# An antibody Fv against a Spo0E-like sporulation regulatory protein

The surface this Fv covers is a mostly helical face of the Spo0E-like sporulation regulatory protein from Tepidibacter formicigenes, where hydrophobic side chains alternate with glutamates and other polar groups. Every structure here is computed, and every effect comes from a model's assessment of the interface, not from measurement.

Target: MFESKQLNHILKSLDYSISSLENDLIKYEDYFSNEEIMQILDQLNEYKNIHLKIEWLITNKELQQFLE

Starting Fv: VH: QVQLVQSGAEVKKPGASVKVSCKASGYKSKLLTISWVRQAPGQGIEWMGWILIINGMTNYAQKVQGRVTMTTDRSTSTAYMDLRSLRSDDTAVYYCARGREKFWLVDTGDEPMDVWGQGTTVTVSS VL: DVVMTQSPLSLPVTLGQPASISCRSSQSLLDSNGSTSLNWFQQRPGQSPRRLIYKISNRSSGVPDRFSGSGSGTDFTLKISRVEAEDVGFYYCMQDTYDYSTFGGGTKVEIK

The two are predicted to dock like this:
Amino acid sequence: MFESKQLNHILKSLDYSISSLENDLIKYEDYFSNEEIMQILDQLNEYKNIHLKIEWLITNKELQQFLE
Amino acid sequence: QVQLVQSGAEVKKPGASVKVSCKASGYKSKLLTISWVRQAPGQGIEWMGWILIINGMTNYAQKVQGRVTMTTDRSTSTAYMDLRSLRSDDTAVYYCARGREKFWLVDTGDEPMDVWGQGTTVTVSS
Amino acid sequence: DVVMTQSPLSLPVTLGQPASISCRSSQSLLDSNGSTSLNWFQQRPGQSPRRLIYKISNRSSGVPDRFSGSGSGTDFTLKISRVEAEDVGFYYCMQDTYDYSTFGGGTKVEIK
């Protein structure tokens, strides 16, 4: 089980990956095919879903510690 | 140069459906969204949802969820809003408006609803 | 869902005088990239809405200098420094910070 510090490091890594892909769409939109854009959008959605799940894990960990 | 042209006025009976079209011209971005709003007579503006043109992803307002379907036809650069099970309080002018998908972490510079269609009056009466 | 509350609902003004419209949100409009998507729209009688201001204070192309926006957090203001006859109509604030949009109830500006 990851500690809260480790979970926050994972969130920062996801932020970098998300911002990198979002920047690619802005900078290189004209060079991507429609299929490539849709693949990038799918990857972004997966990263965002993971990000939300990790936020939920951090919140539950903090709540559990408070109740103890 | 960017224009949104909507289909003409519709008169419907309660229980029917209406499908409003919004044809876009002068596009420069593949990441465009089309938002739909409505304005009942003498009332303010109510957001109904948006659709991302390239992949058809949607988000609907809670008030119309279950009754609305938004679709696109990329070959004609046209967005559609289909509202089912019409009631008299669905009488309104329906607008489409353009925007680009708002990224989660990066500011795209694009801003919501910078271009509007001319509106489509939908009247629901017995 | 975020609720947007405008005041006043009706604003009679004298030509050449300033006008001020308030918009409050039920929660912060600050997004994850530090930006605030609070926008102002004008709807002249018989016309489609037109965007005046985006991101609190940025004027859209072709919008006169007499329009300005300000605010932060949950409190926002649209100002017209000197009202002209063409400014008659309805004004709406709108948030697009979240993945849905919410409009304020509108403010009618009319010449007294």

Numbering runs sequentially along each chain, without an antibody scheme. Each mutant is compared with the parent, meaning the best design so far.

## CDR-H3 and CDR-H1 on the helical face

With heavy-chain F103K/W104H, predicted binding weakens. In the parent, F103 lies against target E22, L25 and I26, while W104 reaches target I18, K48 and H51 and hydrogen-bonds to E22 through its backbone. The mutant has no reliable pose. Polar replacements probably cover these surfaces poorly, though either swap could be responsible.

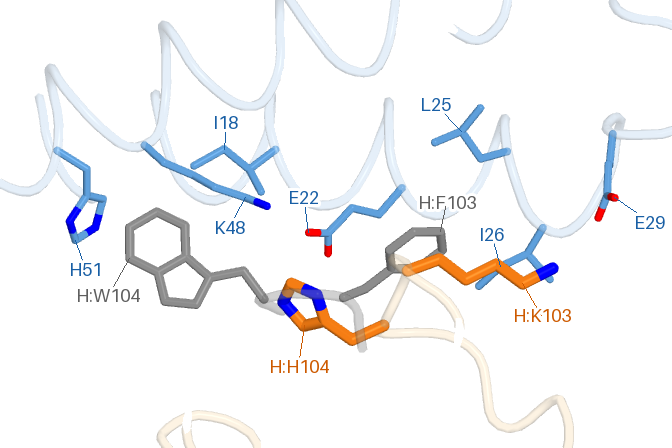
Heavy-chain F103K/W104H overlaid on the parent's pose near target I18, E22, L25, I26, K48 and H51, with old side chains gray, new ones orange and target residues blue. Dashes in these pictures mark polar contacts in a single prediction; the description keeps to bonds found in a majority of the models.

Heavy-chain S29E/L105Y is evaluated next, and it is predicted to bind far more loosely than the parent. S29 hydrogen-bonds to target E29, and L105 rests on target D15, I18 and S19. The model cannot place the mutant with confidence. A glutamate could repel target E29, and tyrosine may be too bulky for the leucine's spot.

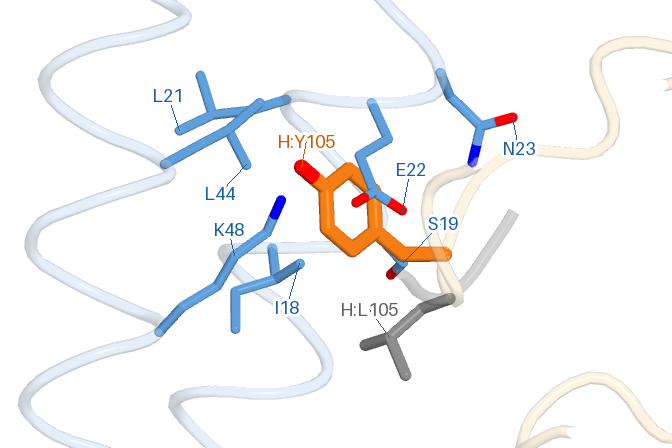
Heavy-chain L105Y overlaid on the parent's pose, with target I18, S19, E22 and K48.

If we introduce heavy-chain K30F/D107S, we see much looser binding in the prediction, with no dependable pose. K30 lies along target E29 and I37, hydrogen-bonds to E29 through its own backbone, and also bonds to the backbone of target F32. D107 only grazes target I26. I suspect the lysine, since a phenyl ring cannot donate a conventional hydrogen bond, but the pair does not isolate it.

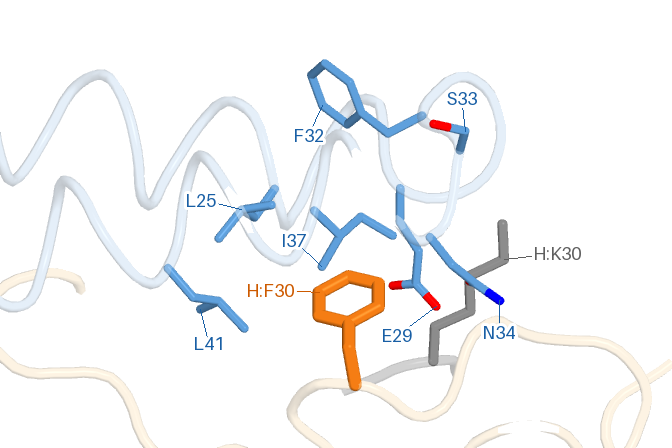
Heavy-chain K30F among target E29, F32, N34 and I37.

With heavy-chain F103R/L105P, modelled binding weakens and the pose becomes uncertain. Arginine puts a charge where F103 covered target L25 and I26. Proline lacks an amide hydrogen, so it may disrupt the backbone bond from L105 to target E22.

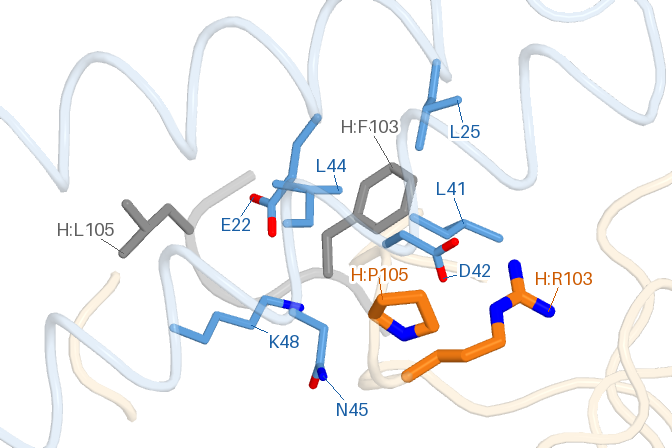
Heavy-chain F103R/L105P overlaid on the parent's pose, with target E22, L25, L41 and K48.

Heavy-chain L105I, taken alone, gives a binder predicted to be about as tight as the parent. Isoleucine loses touch with target D15 but keeps I18, S19 and the backbone bond to E22. A similar aliphatic side chain seems sufficient here. The starting design remains the parent.

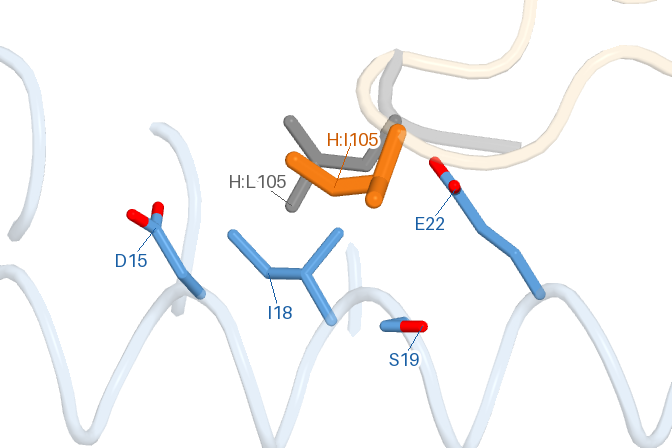
Heavy-chain L105I beside target D15, I18, S19 and E22.

If we make heavy-chain S29I/T108S, expected binding is far looser, and no convincing pose emerges. Isoleucine has no hydroxyl to offer target E29, and serine lacks the methyl that may help T108 sit against target I26. Either loss could contribute.

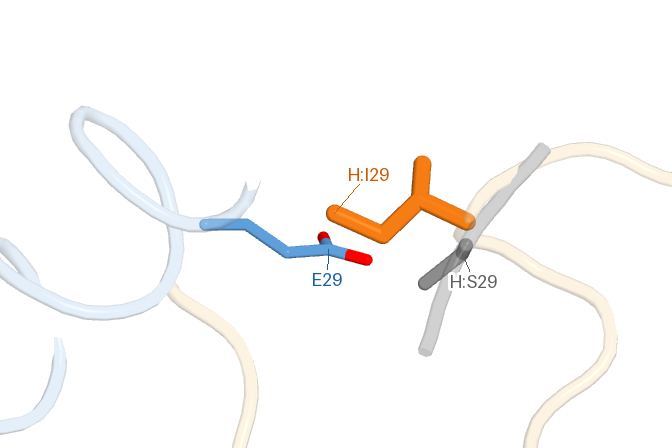
Heavy-chain S29I overlaid on the parent's pose, next to target E29.

## Around heavy-chain positions 28 and 31

With heavy-chain K28D, predicted binding holds steady. The lysine merely brushes target E29, and the aspartate makes no lasting contact, while heavy-chain L31 settles onto target L41. Tolerating a charge reversal suggests that this position is peripheral. The swap is not kept.

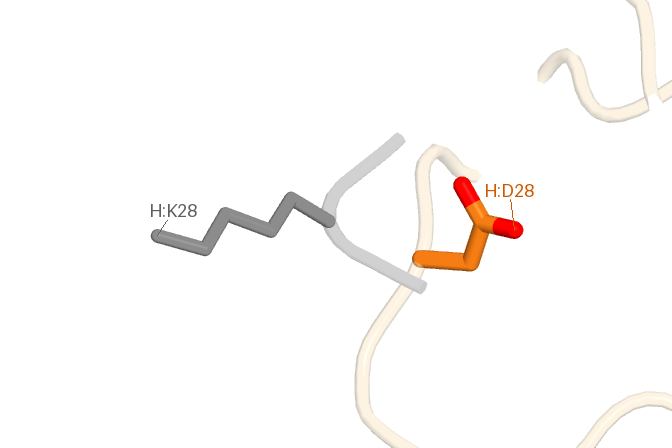
Heavy-chain K28D, with no target residue close enough to draw.

Next comes heavy-chain L31F/F103H, a far looser binder than the parent in the model. L31 lightly touches target L25, E29, I37 and L41, and F103 also meets L25. With no trustworthy pose, I can only suggest that a larger ring at 31 crowds this patch, or that histidine at 103 is too polar for it.

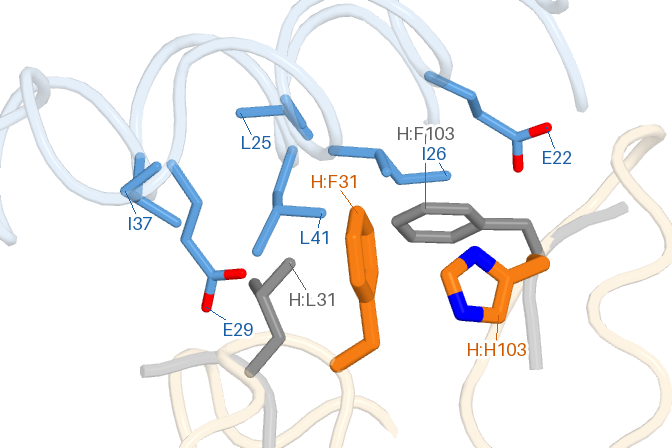
Heavy-chain L31F/F103H with target E22, L25, I26, E29, I37 and L41.

## The outskirts and CDR-H2

If we introduce heavy-chain P112T with light-chain D31G, we see tighter predicted binding, and this mutant becomes the parent. Neither position contacts the target consistently, before or after. Heavy-chain L31 now rests on target L41, but it also does so with the neutral K28D swap, so the contacts do not explain the gain.

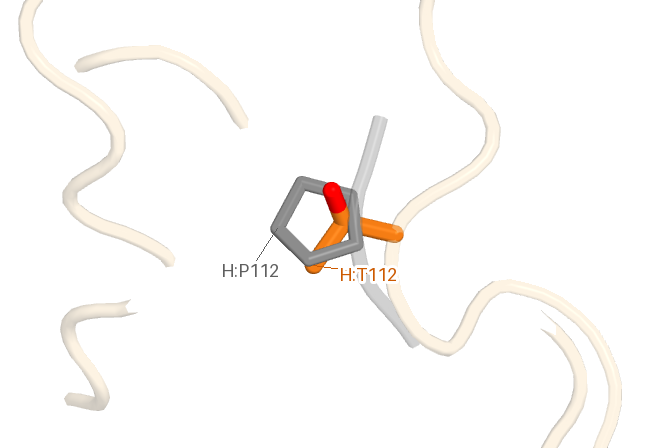
Heavy-chain P112T, with no target residue near enough to show.

With heavy-chain I54L/R100P, computed binding weakens. Leucine keeps the isoleucine's contacts with target N34, I37 and M38, whereas proline gives up the R100 salt bridge to target E29. Heavy-chain V106 also leaves target N23, and heavy-chain L31 picks up target L25. Proline may distort CDR-H3, although neither the lost bridge nor the leucine can be ruled out here.

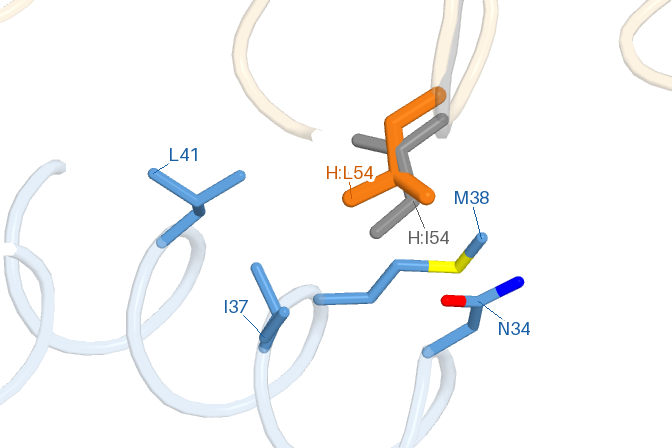
Heavy-chain I54L against target N34, I37, M38 and L41.

Heavy-chain I53S is then evaluated, and its predicted affinity is about the parent's. Unlike neighboring I54, neither isoleucine nor serine at 53 stays in contact with the target, which probably explains the tolerance. The parent stays.

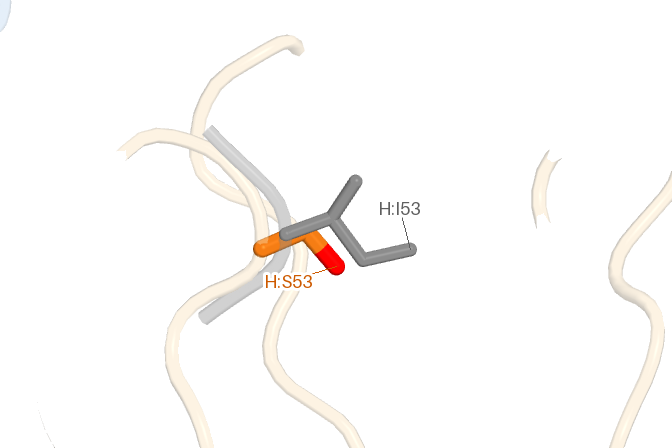
Heavy-chain I53S, with no target residue within drawing range.

## The patch around target L25

If we try heavy-chain F103V, we see steady binding in the model, so the swap is not adopted. Valine keeps target E22 and I26 but loses L25, which heavy-chain L31 now covers. Heavy-chain R100 loses its salt bridge, and heavy-chain K102 approaches the like charge of target K48. The ring therefore seems dispensable when its replacement is hydrophobic.

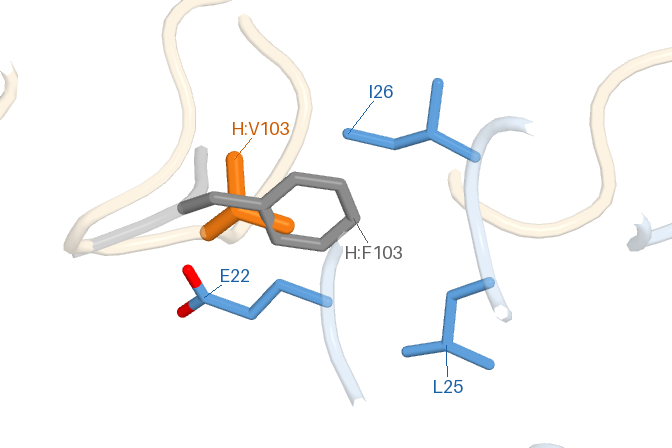
Heavy-chain F103V beside target E22, L25 and I26.

With heavy-chain S29V/L31P, predicted binding weakens sharply and the model finds no secure placement. Valine cannot reproduce the serine's hydrogen bond to target E29. Proline replaces a leucine that now lies on target E29 and L41, and it may also bend CDR-H1.

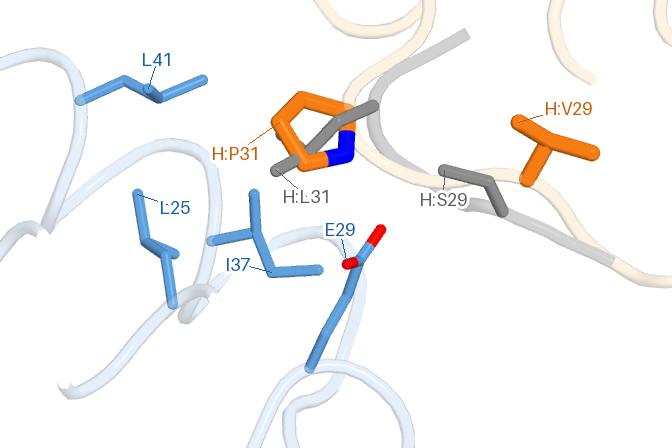
Heavy-chain S29V/L31P with target L25, E29, I37 and L41.

## CDR-L1 and the neighborhood of target E29

Light-chain S32R is the swap under evaluation, and the result is predicted to bind more tightly than the parent. Serine makes no sustained contact, but arginine forms a salt bridge with target E55. Heavy-chain L105 also regains target S19. The long, positive side chain likely helps by reaching an acid that serine cannot. This mutant is the new parent.

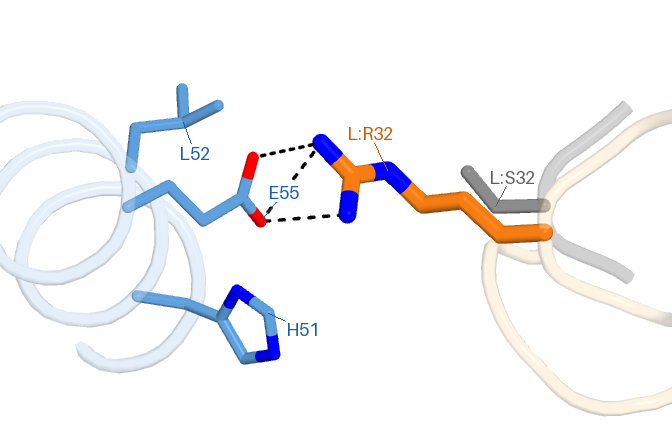
Light-chain S32R near target H51, L52 and E55.

If we introduce heavy-chain L31M, expected binding is essentially unchanged. Methionine sits on target L41 just as leucine does, so a flexible hydrophobic side chain of similar size appears to serve equally well. The leucine stays.

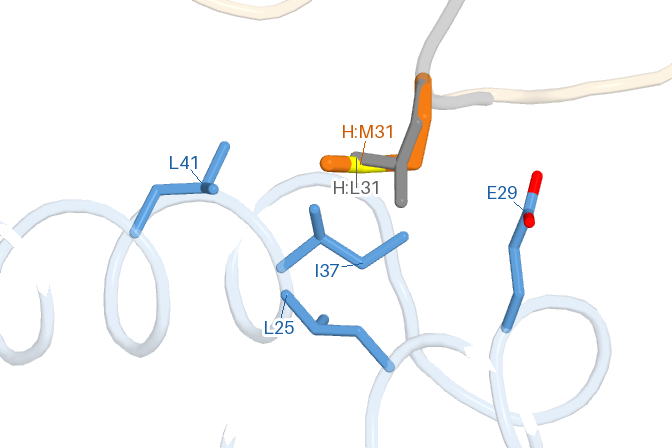
Heavy-chain L31M among target L25, E29, I37 and L41.

With heavy-chain K28L/R100H, predicted binding improves, and both swaps are kept. K28 gives up its glancing touch on target E29 and R100 its salt bridge there, and neither replacement holds a contact. Heavy-chain L31 gains target L25, but that also happens in mutants that do not improve, so the cause is unclear. The bridge appears optional, suggesting that its loss alone does not explain I54L/R100P.

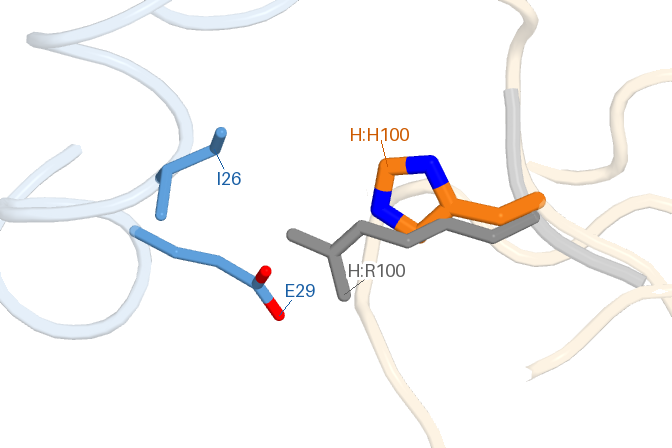
Heavy-chain R100H near target I26 and E29.

## What this target wants from a binder

The best design carries heavy-chain K28L/R100H/P112T and light-chain D31G/S32R. Its modelled interface is confident, and it is predicted to bind far better than the starting Fv.

Final Fv: VH: QVQLVQSGAEVKKPGASVKVSCKASGYLSKLLTISWVRQAPGQGIEWMGWILIINGMTNYAQKVQGRVTMTTDRSTSTAYMDLRSLRSDDTAVYYCARGHEKFWLVDTGDETMDVWGQGTTVTVSS VL: DVVMTQSPLSLPVTLGQPASISCRSSQSLLGRNGSTSLNWFQQRPGQSPRRLIYKISNRSSGVPDRFSGSGSGTDFTLKISRVEAEDVGFYYCMQDTYDYSTFGGGTKVEIK

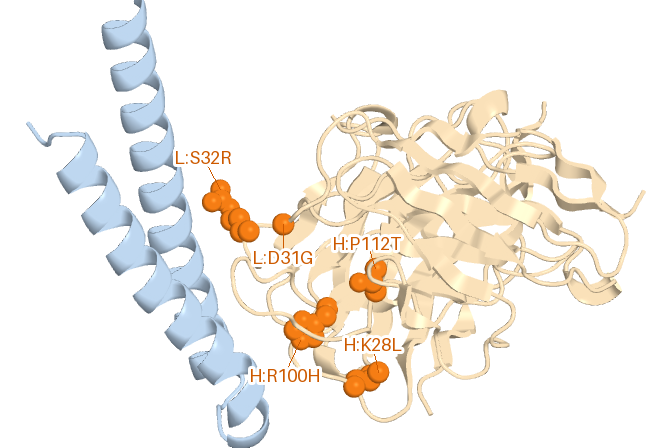
The final complex, with the target pale blue, the binder pale orange and side chains that differ from the start as orange spheres.

The predictions favor a hydrophobic CDR-H3 tip. Heavy-chain F103, W104, L105 and V106 cover target I18, L25 and I26, with W104 extending to K48, H51 and L52, while the backbone of positions 104 to 106 hydrogen-bonds to target E22. Valine is tolerated at 103 and isoleucine at 105.

Around target E29 and F32, they favor keeping the hydrogen-bonding heavy-chain S29 and K30. Leucine or methionine suits heavy-chain 31 against target L41, and heavy-chain I54 and N55 cover target M38. Arginine at light-chain 32, paired with target E55, is the only gain traced to a single swap. Heavy-chain 28 and 53 look permissive, and 100 needs no arginine.

The predictions argue against replacing heavy-chain S29 or K30, against polar or charged side chains at heavy-chain 103 and 104, against aromatics at heavy-chain 31 and 105, and against proline at heavy-chain 31, 100 and 105. All these warnings come from paired swaps, so the blame for any single one remains an inference.